Target, a syndetin C-terminal domain-containing protein from fabids: MLLQNNPAIVEDFFVLLVDSVPDVIEHLHRTTARSLLHINGYVDRIANAKWEVKELGLEHNGYVDLLLGEFKHYKTRLAHGGIHKEVQDRLLEYGVEIVAETLIEGLSRVKRCGDEGRALMSLDLQVLINGLQHFVPVNVKPKLQMVETAYYLPETEYVQTQVVGLINLVAAMKGWKRKTRLEVIEKIE

Starting design, an 84-residue minibinder: SSIKEIVKKLFEALKKLLDPTNDYEEKLKIAKEVYKFVNNMYDKFKKKPDDSKHKIRRIILLEQLEELLEVLKFFIKVIKEKMQ

Here is the predicted structure of the unmutated complex.
Amino acid sequence: MLLQNNPAIVEDFFVLLVDSVPDVIEHLHRTTARSLLHINGYVDRIANAKWEVKELGLEHNGYVDLLLGEFKHYKTRLAHGGIHKEVQDRLLEYGVEIVAETLIEGLSRVKRCGDEGRALMSLDLQVLINGLQHFVPVNVKPKLQMVETAYYLPETEYVQTQVVGLINLVAAMKGWKRKTRLEVIEKIE
Amino acid sequence: SSIKEIVKKLFEALKKLLDPTNDYEEKLKIAKEVYKFVNNMYDKFKKKPDDSKHKIRRIILLEQLEELLEVLKFFIKVIKEKMQ
Repeated sequence: MLLQNNPAIVEDFFVLLVDSVPDVIEHLHRTTARSLLHINGYVDRIANAKWEVKELGLEHNGYVDLLLGEFKHYKTRLAHGGIHKEVQDRLLEYGVEIVAETLIEGLSRVKRCGDEGRALMSLDLQVLINGLQHFVPVNVKPKLQMVETAYYLPETEYVQTQVVGLINLVAAMKGWKRKTRLEVIEKIE
Repeated sequence: SSIKEIVKKLFEALKKLLDPTNDYEEKLKIAKEVYKFVNNMYDKFKKKPDDSKHKIRRIILLEQLEELLEVLKFFIKVIKEKMQ
């Protein structure tokens, strides 16, 4: 009705929709990824892993293998979903972001962690990065590098270590730029 | 102004899909309603005569709506499978 009667209104309609639809598409991709890759239950498993180790072992924690299995199932589901490869690749990319957020939240809850515990966290992260890289067409490492800030904070920072971990989680959920998050974290340190 | 309301309603419906308190039956209902709304909008814009003033924006919008419909259809399929 309105679109038929006034050229200026038709132009405003096209401008508004073209500017708005990409945000809707992004939101739906993230919603779909979270519905398919339901791993928020791993937050507690990560937080309650044994990080107060006295000796550095050579084996990563078991949650890493479980997460890789979940991601493999996620990829298999996308491949059989009847969707174009570009959509599959976007959903895989968002899946890596969900894994990163899960790690940040879990690790930010760790209250005590010595040098051996941090080394174990680094081993876990490296195994996870290498495993995820087999499933995803984009470079996984940049998306997971921000996790490193979470495992250096519990032992090298103040009582406010968990506040920084929460800042990172909130920033990821609210779409803060990576530079802004890094600047806030550096300022606390 | 009614265009802004249409976009606002679309964003509001998509926010409900994120609400963890909604069960799969409610999510399915919302997703189907959004799909019908977007599909109707897509059909109307696809049938409009070309206007050289808006040709590029029309092409971009139609491609965006096609992608949105594809992801919505996949999401609906996923929710239906989880309910079985």

The site is largely helical. It runs from the target's F13, F14 and L17, past V24, I25 and L28, to a hydrophobic pocket lined by T32, L36, L78, I83 and L91. The binder lies along it mainly through its first and third helices. All structures and outcomes here are computed predictions, not laboratory measurements.

## Variant 1: Q64F/F74I

Q: Would Q64F/F74I weaken binding relative to the starting design?

A: Yes, predicted binding suffers greatly. In the binder's third helix, Q64 lies against the target's V21 and P22, and F74 fills the pocket. No reliable pose emerges for the variant. Losing the pocket's ring is a plausible cause, but the two substitutions cannot be separated here.

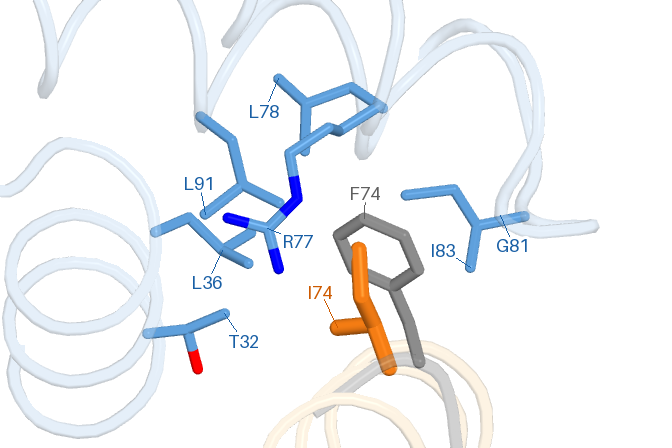
F74I, with the old side chain in gray, the new in orange, and target residues including T32, L36, L78 and I83 in blue. Dashes in these pictures mark polar contacts in a single prediction; the text counts only contacts that most of the models share.

## Variant 2: F45H/V78L

Q: If built, would F45H/V78L beat the starting design?

A: Probably not; it is predicted to fall far short. The binder's F45, in the second helix, rests on the target's L3, F13 and F14, while V78, in the third, touches target L36. The variant cannot be placed with confidence. Polar histidine may suit that oily patch poorly, though V78L could contribute.

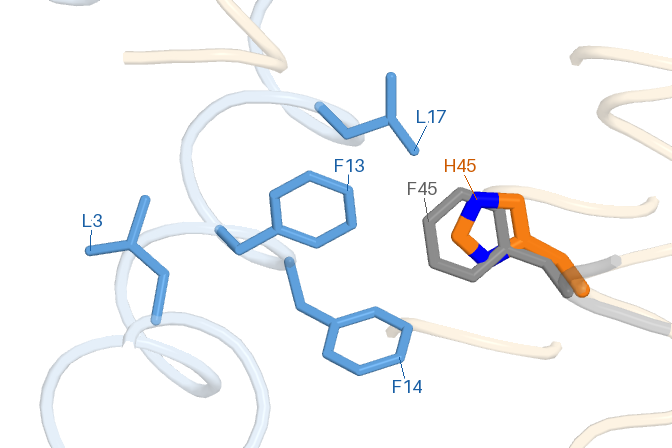
F45H beside target L3, F13, F14 and L17.

## Variant 3: F75V

Q: Is F75V a favourable change?

A: No, it is predicted to be strongly unfavourable. The binder's F75 covers the target's T31 and T32, beside the pocket. This substitution alone leaves no trustworthy pose, suggesting that valine is too short to replace the ring.

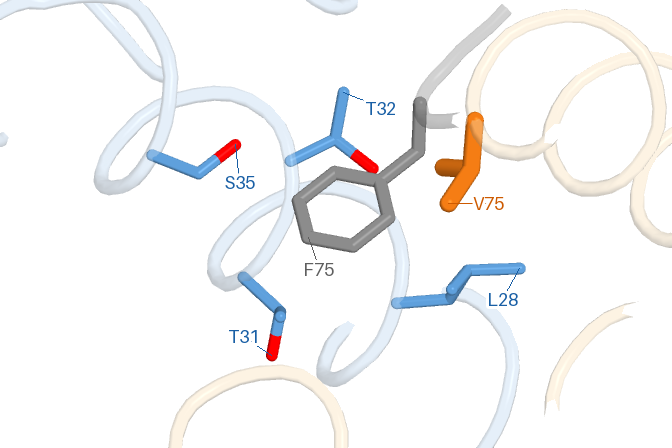
F75V near target L28, T31, T32 and S35.

## Variant 4: L18E

Q: Does binding rise after L18E?

A: Yes, predicted binding rises. The binder's L18, in the first helix, leans on the target's H27 and T31. Glutamate stays against H27 and adds a hydrogen bond to it, which probably suits this polar spot better, although binder F45 loses touch with target L3. The L18E variant becomes the working design.

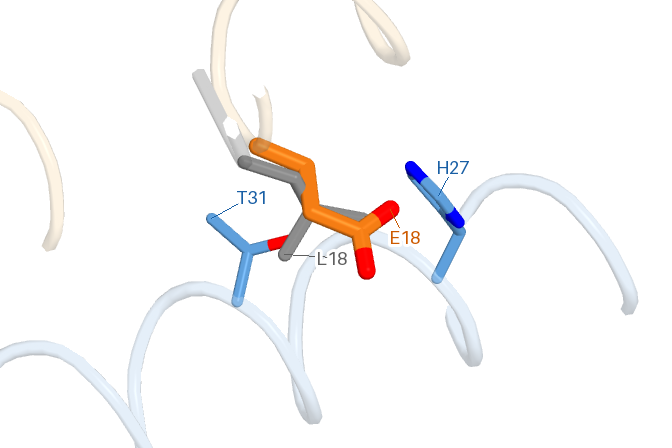
L18E beside target H27 and T31.

## Variant 5: R57Q

Q: Would binding suffer with R57Q?

A: No, it is expected to hold steady. In the binder's third helix, R57 only grazes the target's F14, V15, V18 and D19. Glutamine settles against F14, apparently an even trade. The working design keeps R57.

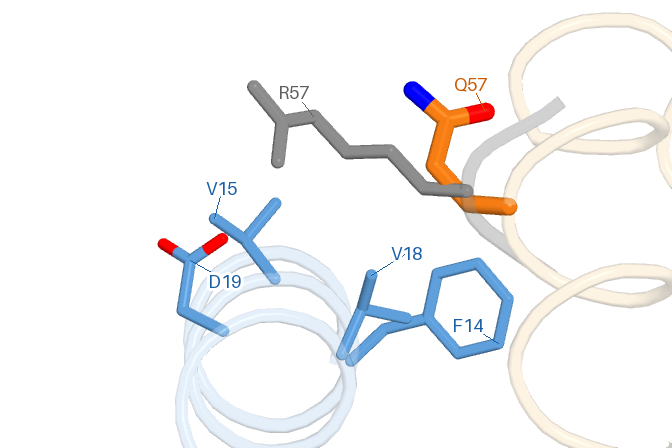
R57Q near target F14, V15, V18 and D19.

## Variant 6: F75W

Q: Would an F75W variant outbind the working design?

A: Probably not; it falls short in the prediction. Tryptophan retains the contacts with the target's T31 and T32 and adds a hydrogen bond to S35, so the contacts do not explain the decline. With valine also worse, the position may need a ring of phenylalanine's size. F75 stays.

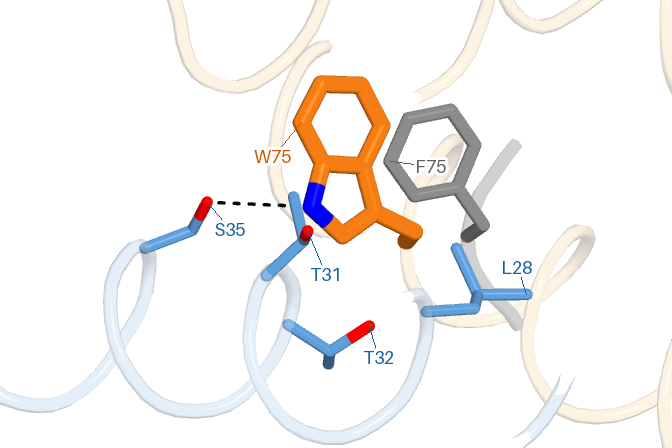
F75W near target L28, T31, T32 and S35.

## Variant 7: V78E

Q: Does V78E count as favourable for binding?

A: It is predicted to be neutral. Like valine, glutamate touches the target's L36, and it adds a salt bridge to target R77. Meanwhile the binder's K82 loses a hydrogen bond to target H38, perhaps offsetting the gain. The substitution is not adopted here.

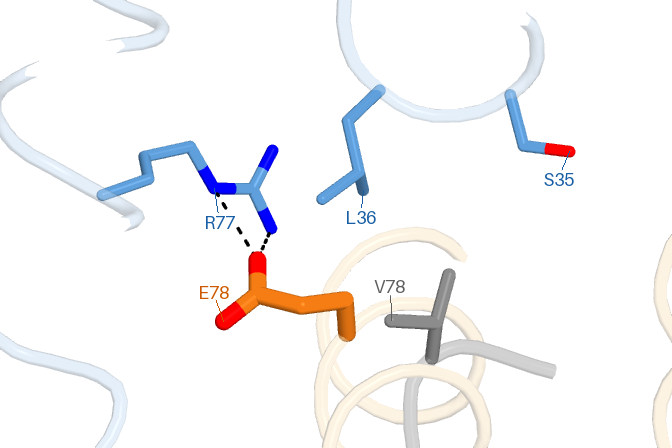
V78E beside target S35, L36 and R77.

## Variant 8: I3P/K15D/K48N

Q: Does binding go up after I3P/K15D/K48N?

A: Yes, computed binding goes up. At the start of the binder's first helix, where proline is usually tolerated, P3 keeps isoleucine's contacts with the target's F13 and L16 and adds L17. Binder position 15 only brushes target H27 before and after, and loop position 48 makes no lasting contact. Elsewhere, new contacts include a hydrogen bond from binder Q64 to the backbone of target V18. No substitution can be credited alone, and all three join the working design.

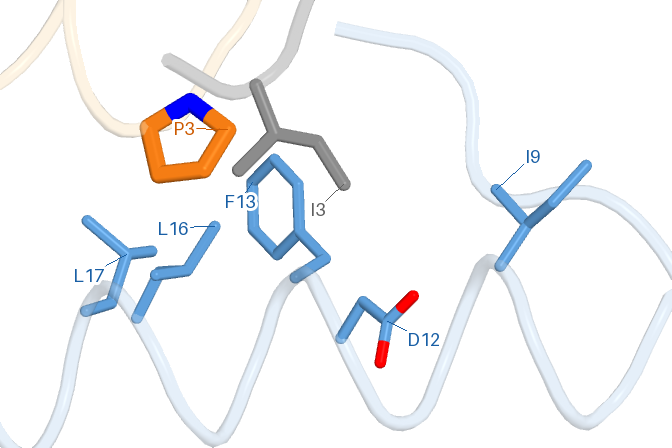
I3P among target I9, D12, F13, L16 and L17.

## Variant 9: E70R

Q: Would E70R cost the design any binding?

A: Yes, modelled binding suffers. The binder's E70, in the third helix, hydrogen-bonds to both the backbone and side chain of H84 in a target loop. Arginine still touches H84 but makes neither bond, probably because its side chain cannot accept hydrogen bonds. E70 stays.

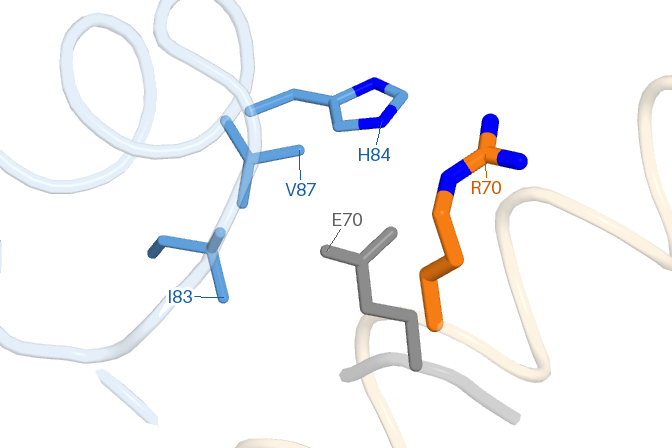
E70R beside target I83, H84 and V87.

## Variant 10: E18K/L61R/F74K

Q: Would E18K/L61R/F74K beat the working design?

A: Probably not; it is predicted to trail by a wide margin. Beforehand, binder E18 hydrogen-bonds to target T31, binder L61 sits on target F14 and L17, and binder F74 occupies the pocket. Afterwards no dependable pose is found. Burying charges against hydrophobic surfaces is a likely cost, but the blame cannot be divided. None is kept.

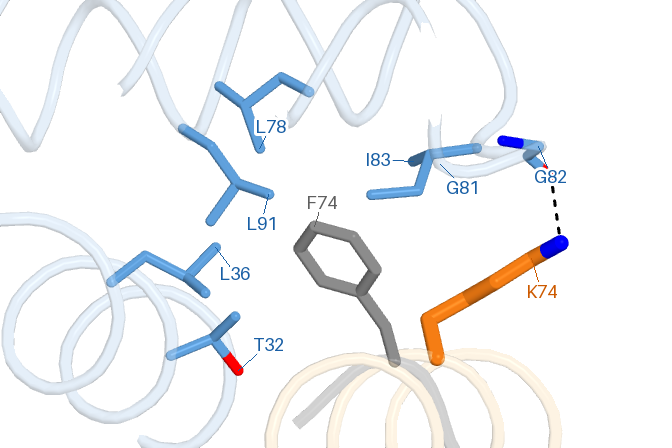
F74K in the pocket around target T32, L36, L78, I83 and L91.

## Variant 11: F74H

Q: Is F74H favourable for binding?

A: No, the prediction is unfavourable. Phenylalanine reaches the target's T32, L36, L78, G81, I83 and L91, whereas histidine keeps only I83. The binder's nearby E70 also loses a hydrogen bond to target H84. A smaller, more polar ring seems a poor fit, and F74 stays.

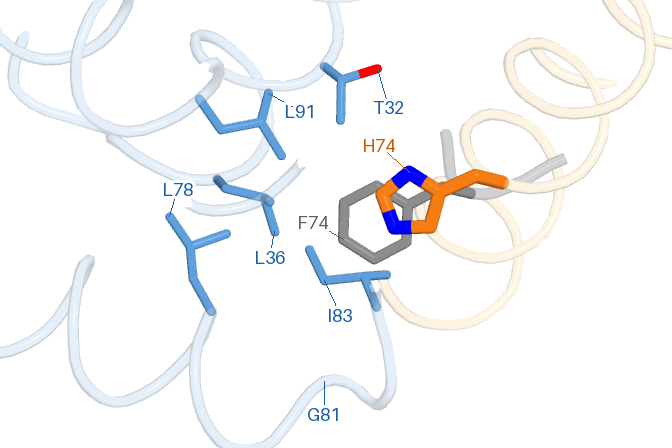
F74H near target T32, L36, L78, I83 and L91.

## Variant 12: F45K/L61V

Q: Does binding increase after F45K/L61V?

A: No, predicted binding falls sharply. The binder's F45 gives up the target's M1, F13 and L17, and lysine instead pairs with target E11 while still touching F14. Binder V61 also keeps F14 but trades L17 for V18, and the whole pose shifts. The salt bridge apparently cannot repay the lost hydrophobic packing, though neither substitution is tested alone. Both are dropped.

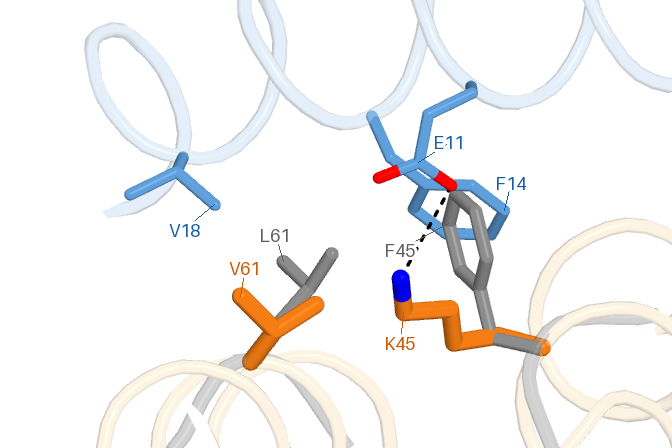
F45K/L61V near target E11, F14 and V18, with the old binder overlaid on the new pose.

## Variant 13: L72Y

Q: Would binding suffer with L72Y?

A: No, it is predicted to improve. In the binder's third helix, both leucine and tyrosine rest on the target's L28. Binder R57 gains a salt bridge to target E11, while other contacts fade, including binder F45 on target L17. These changes offer no clear explanation. L72Y enters the working design.

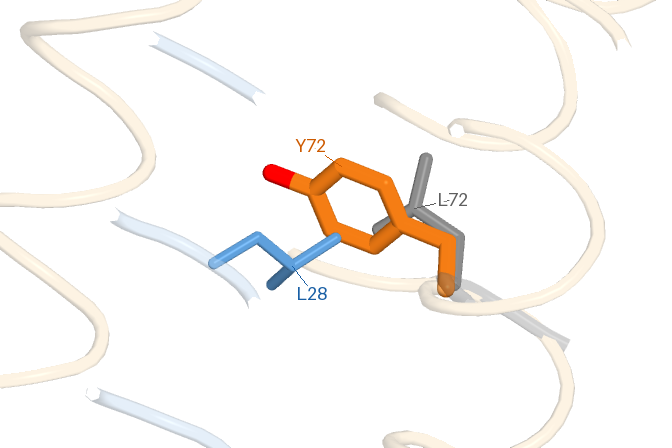
L72Y against target L28.

## Variant 14: F74I

Q: Would F74I on its own beat the working design?

A: Probably not; it is expected to fall short. Isoleucine touches only the target's I83 and V87, leaving the rest of the pocket, and binder E70 loses its hydrogen bonds to target H84. A new bond from binder K77 to the backbone of target G81 seems insufficient. Together with F74H, this suggests that the pocket needs both reach and hydrophobicity. F74 stays.

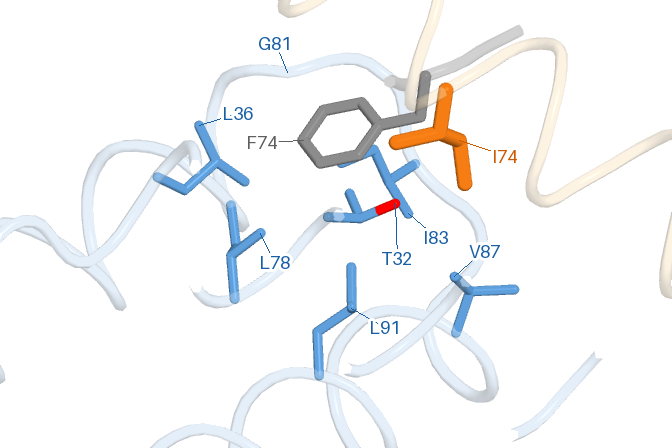
F74I near target T32, L36, L78, I83, V87 and L91.

## Variant 15: E67V/V78E

Q: Is E67V/V78E a favourable change?

A: Yes, it is predicted to be favourable. In the binder's third helix, V67 keeps glutamate's contact with the target's I25 but gives up a salt bridge to target R90. Binder E78 loses valine's contact with target S35, keeps L36 and again pairs with R77. Valine may suit the hydrophobic I25 better, but V78E was neutral only in an earlier design, so the credit remains uncertain. Both are kept.

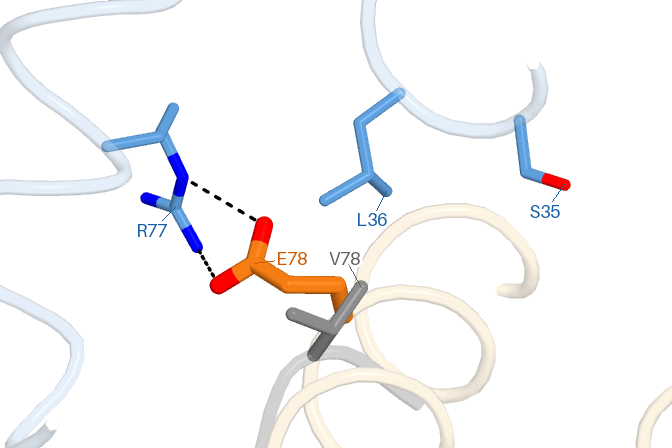
V78E beside target S35, L36 and R77.

## What this target wants

The best design overall carries I3P/K15D/L18E/K48N/E67V/L72Y/V78E. It is predicted to bind far better than the start, with a confidently modelled interface.

Final design: SSPKEIVKKLFEALDKLEDPTNDYEEKLKIAKEVYKFVNNMYDKFKKNPDDSKHKIRRIILLEQLEVLLEVYKFFIKEIKEKMQ

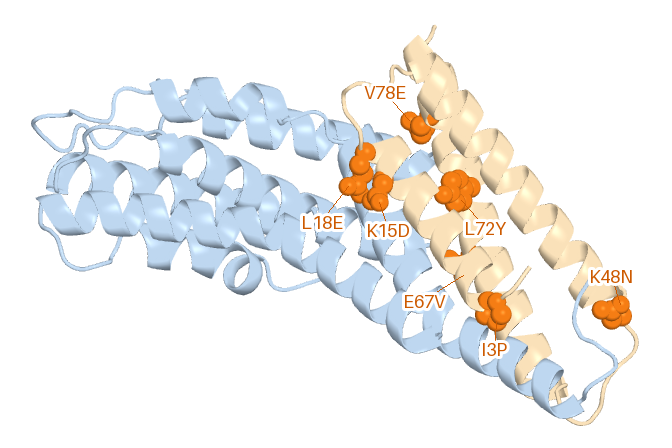
The final complex, with the target in pale blue, the binder in pale orange, and side chains that differ from the start as orange spheres.

The predictions favour phenylalanine at binder position 74, filling the target's pocket, and at 75, over target T32. They also favour keeping binder F45 and L61 on the hydrophobic patch around target F13, F14 and L17, although that evidence comes from combined substitutions.

At polar sites they favour hydrogen-bond acceptors: binder E18 by target H27 and T31, and binder E70 by target H84. Tyrosine is preferred to leucine at binder position 72, and V67 with E78 helps as a pair. Position 57 tolerates arginine or glutamine.

The changes to avoid, by these predictions, are shrinking the ring at 74 or 75, enlarging it at 75, reversing the charge at 70, and placing positive charges against the hydrophobic patches. An added hydrogen bond or salt bridge does not by itself ensure better predicted binding.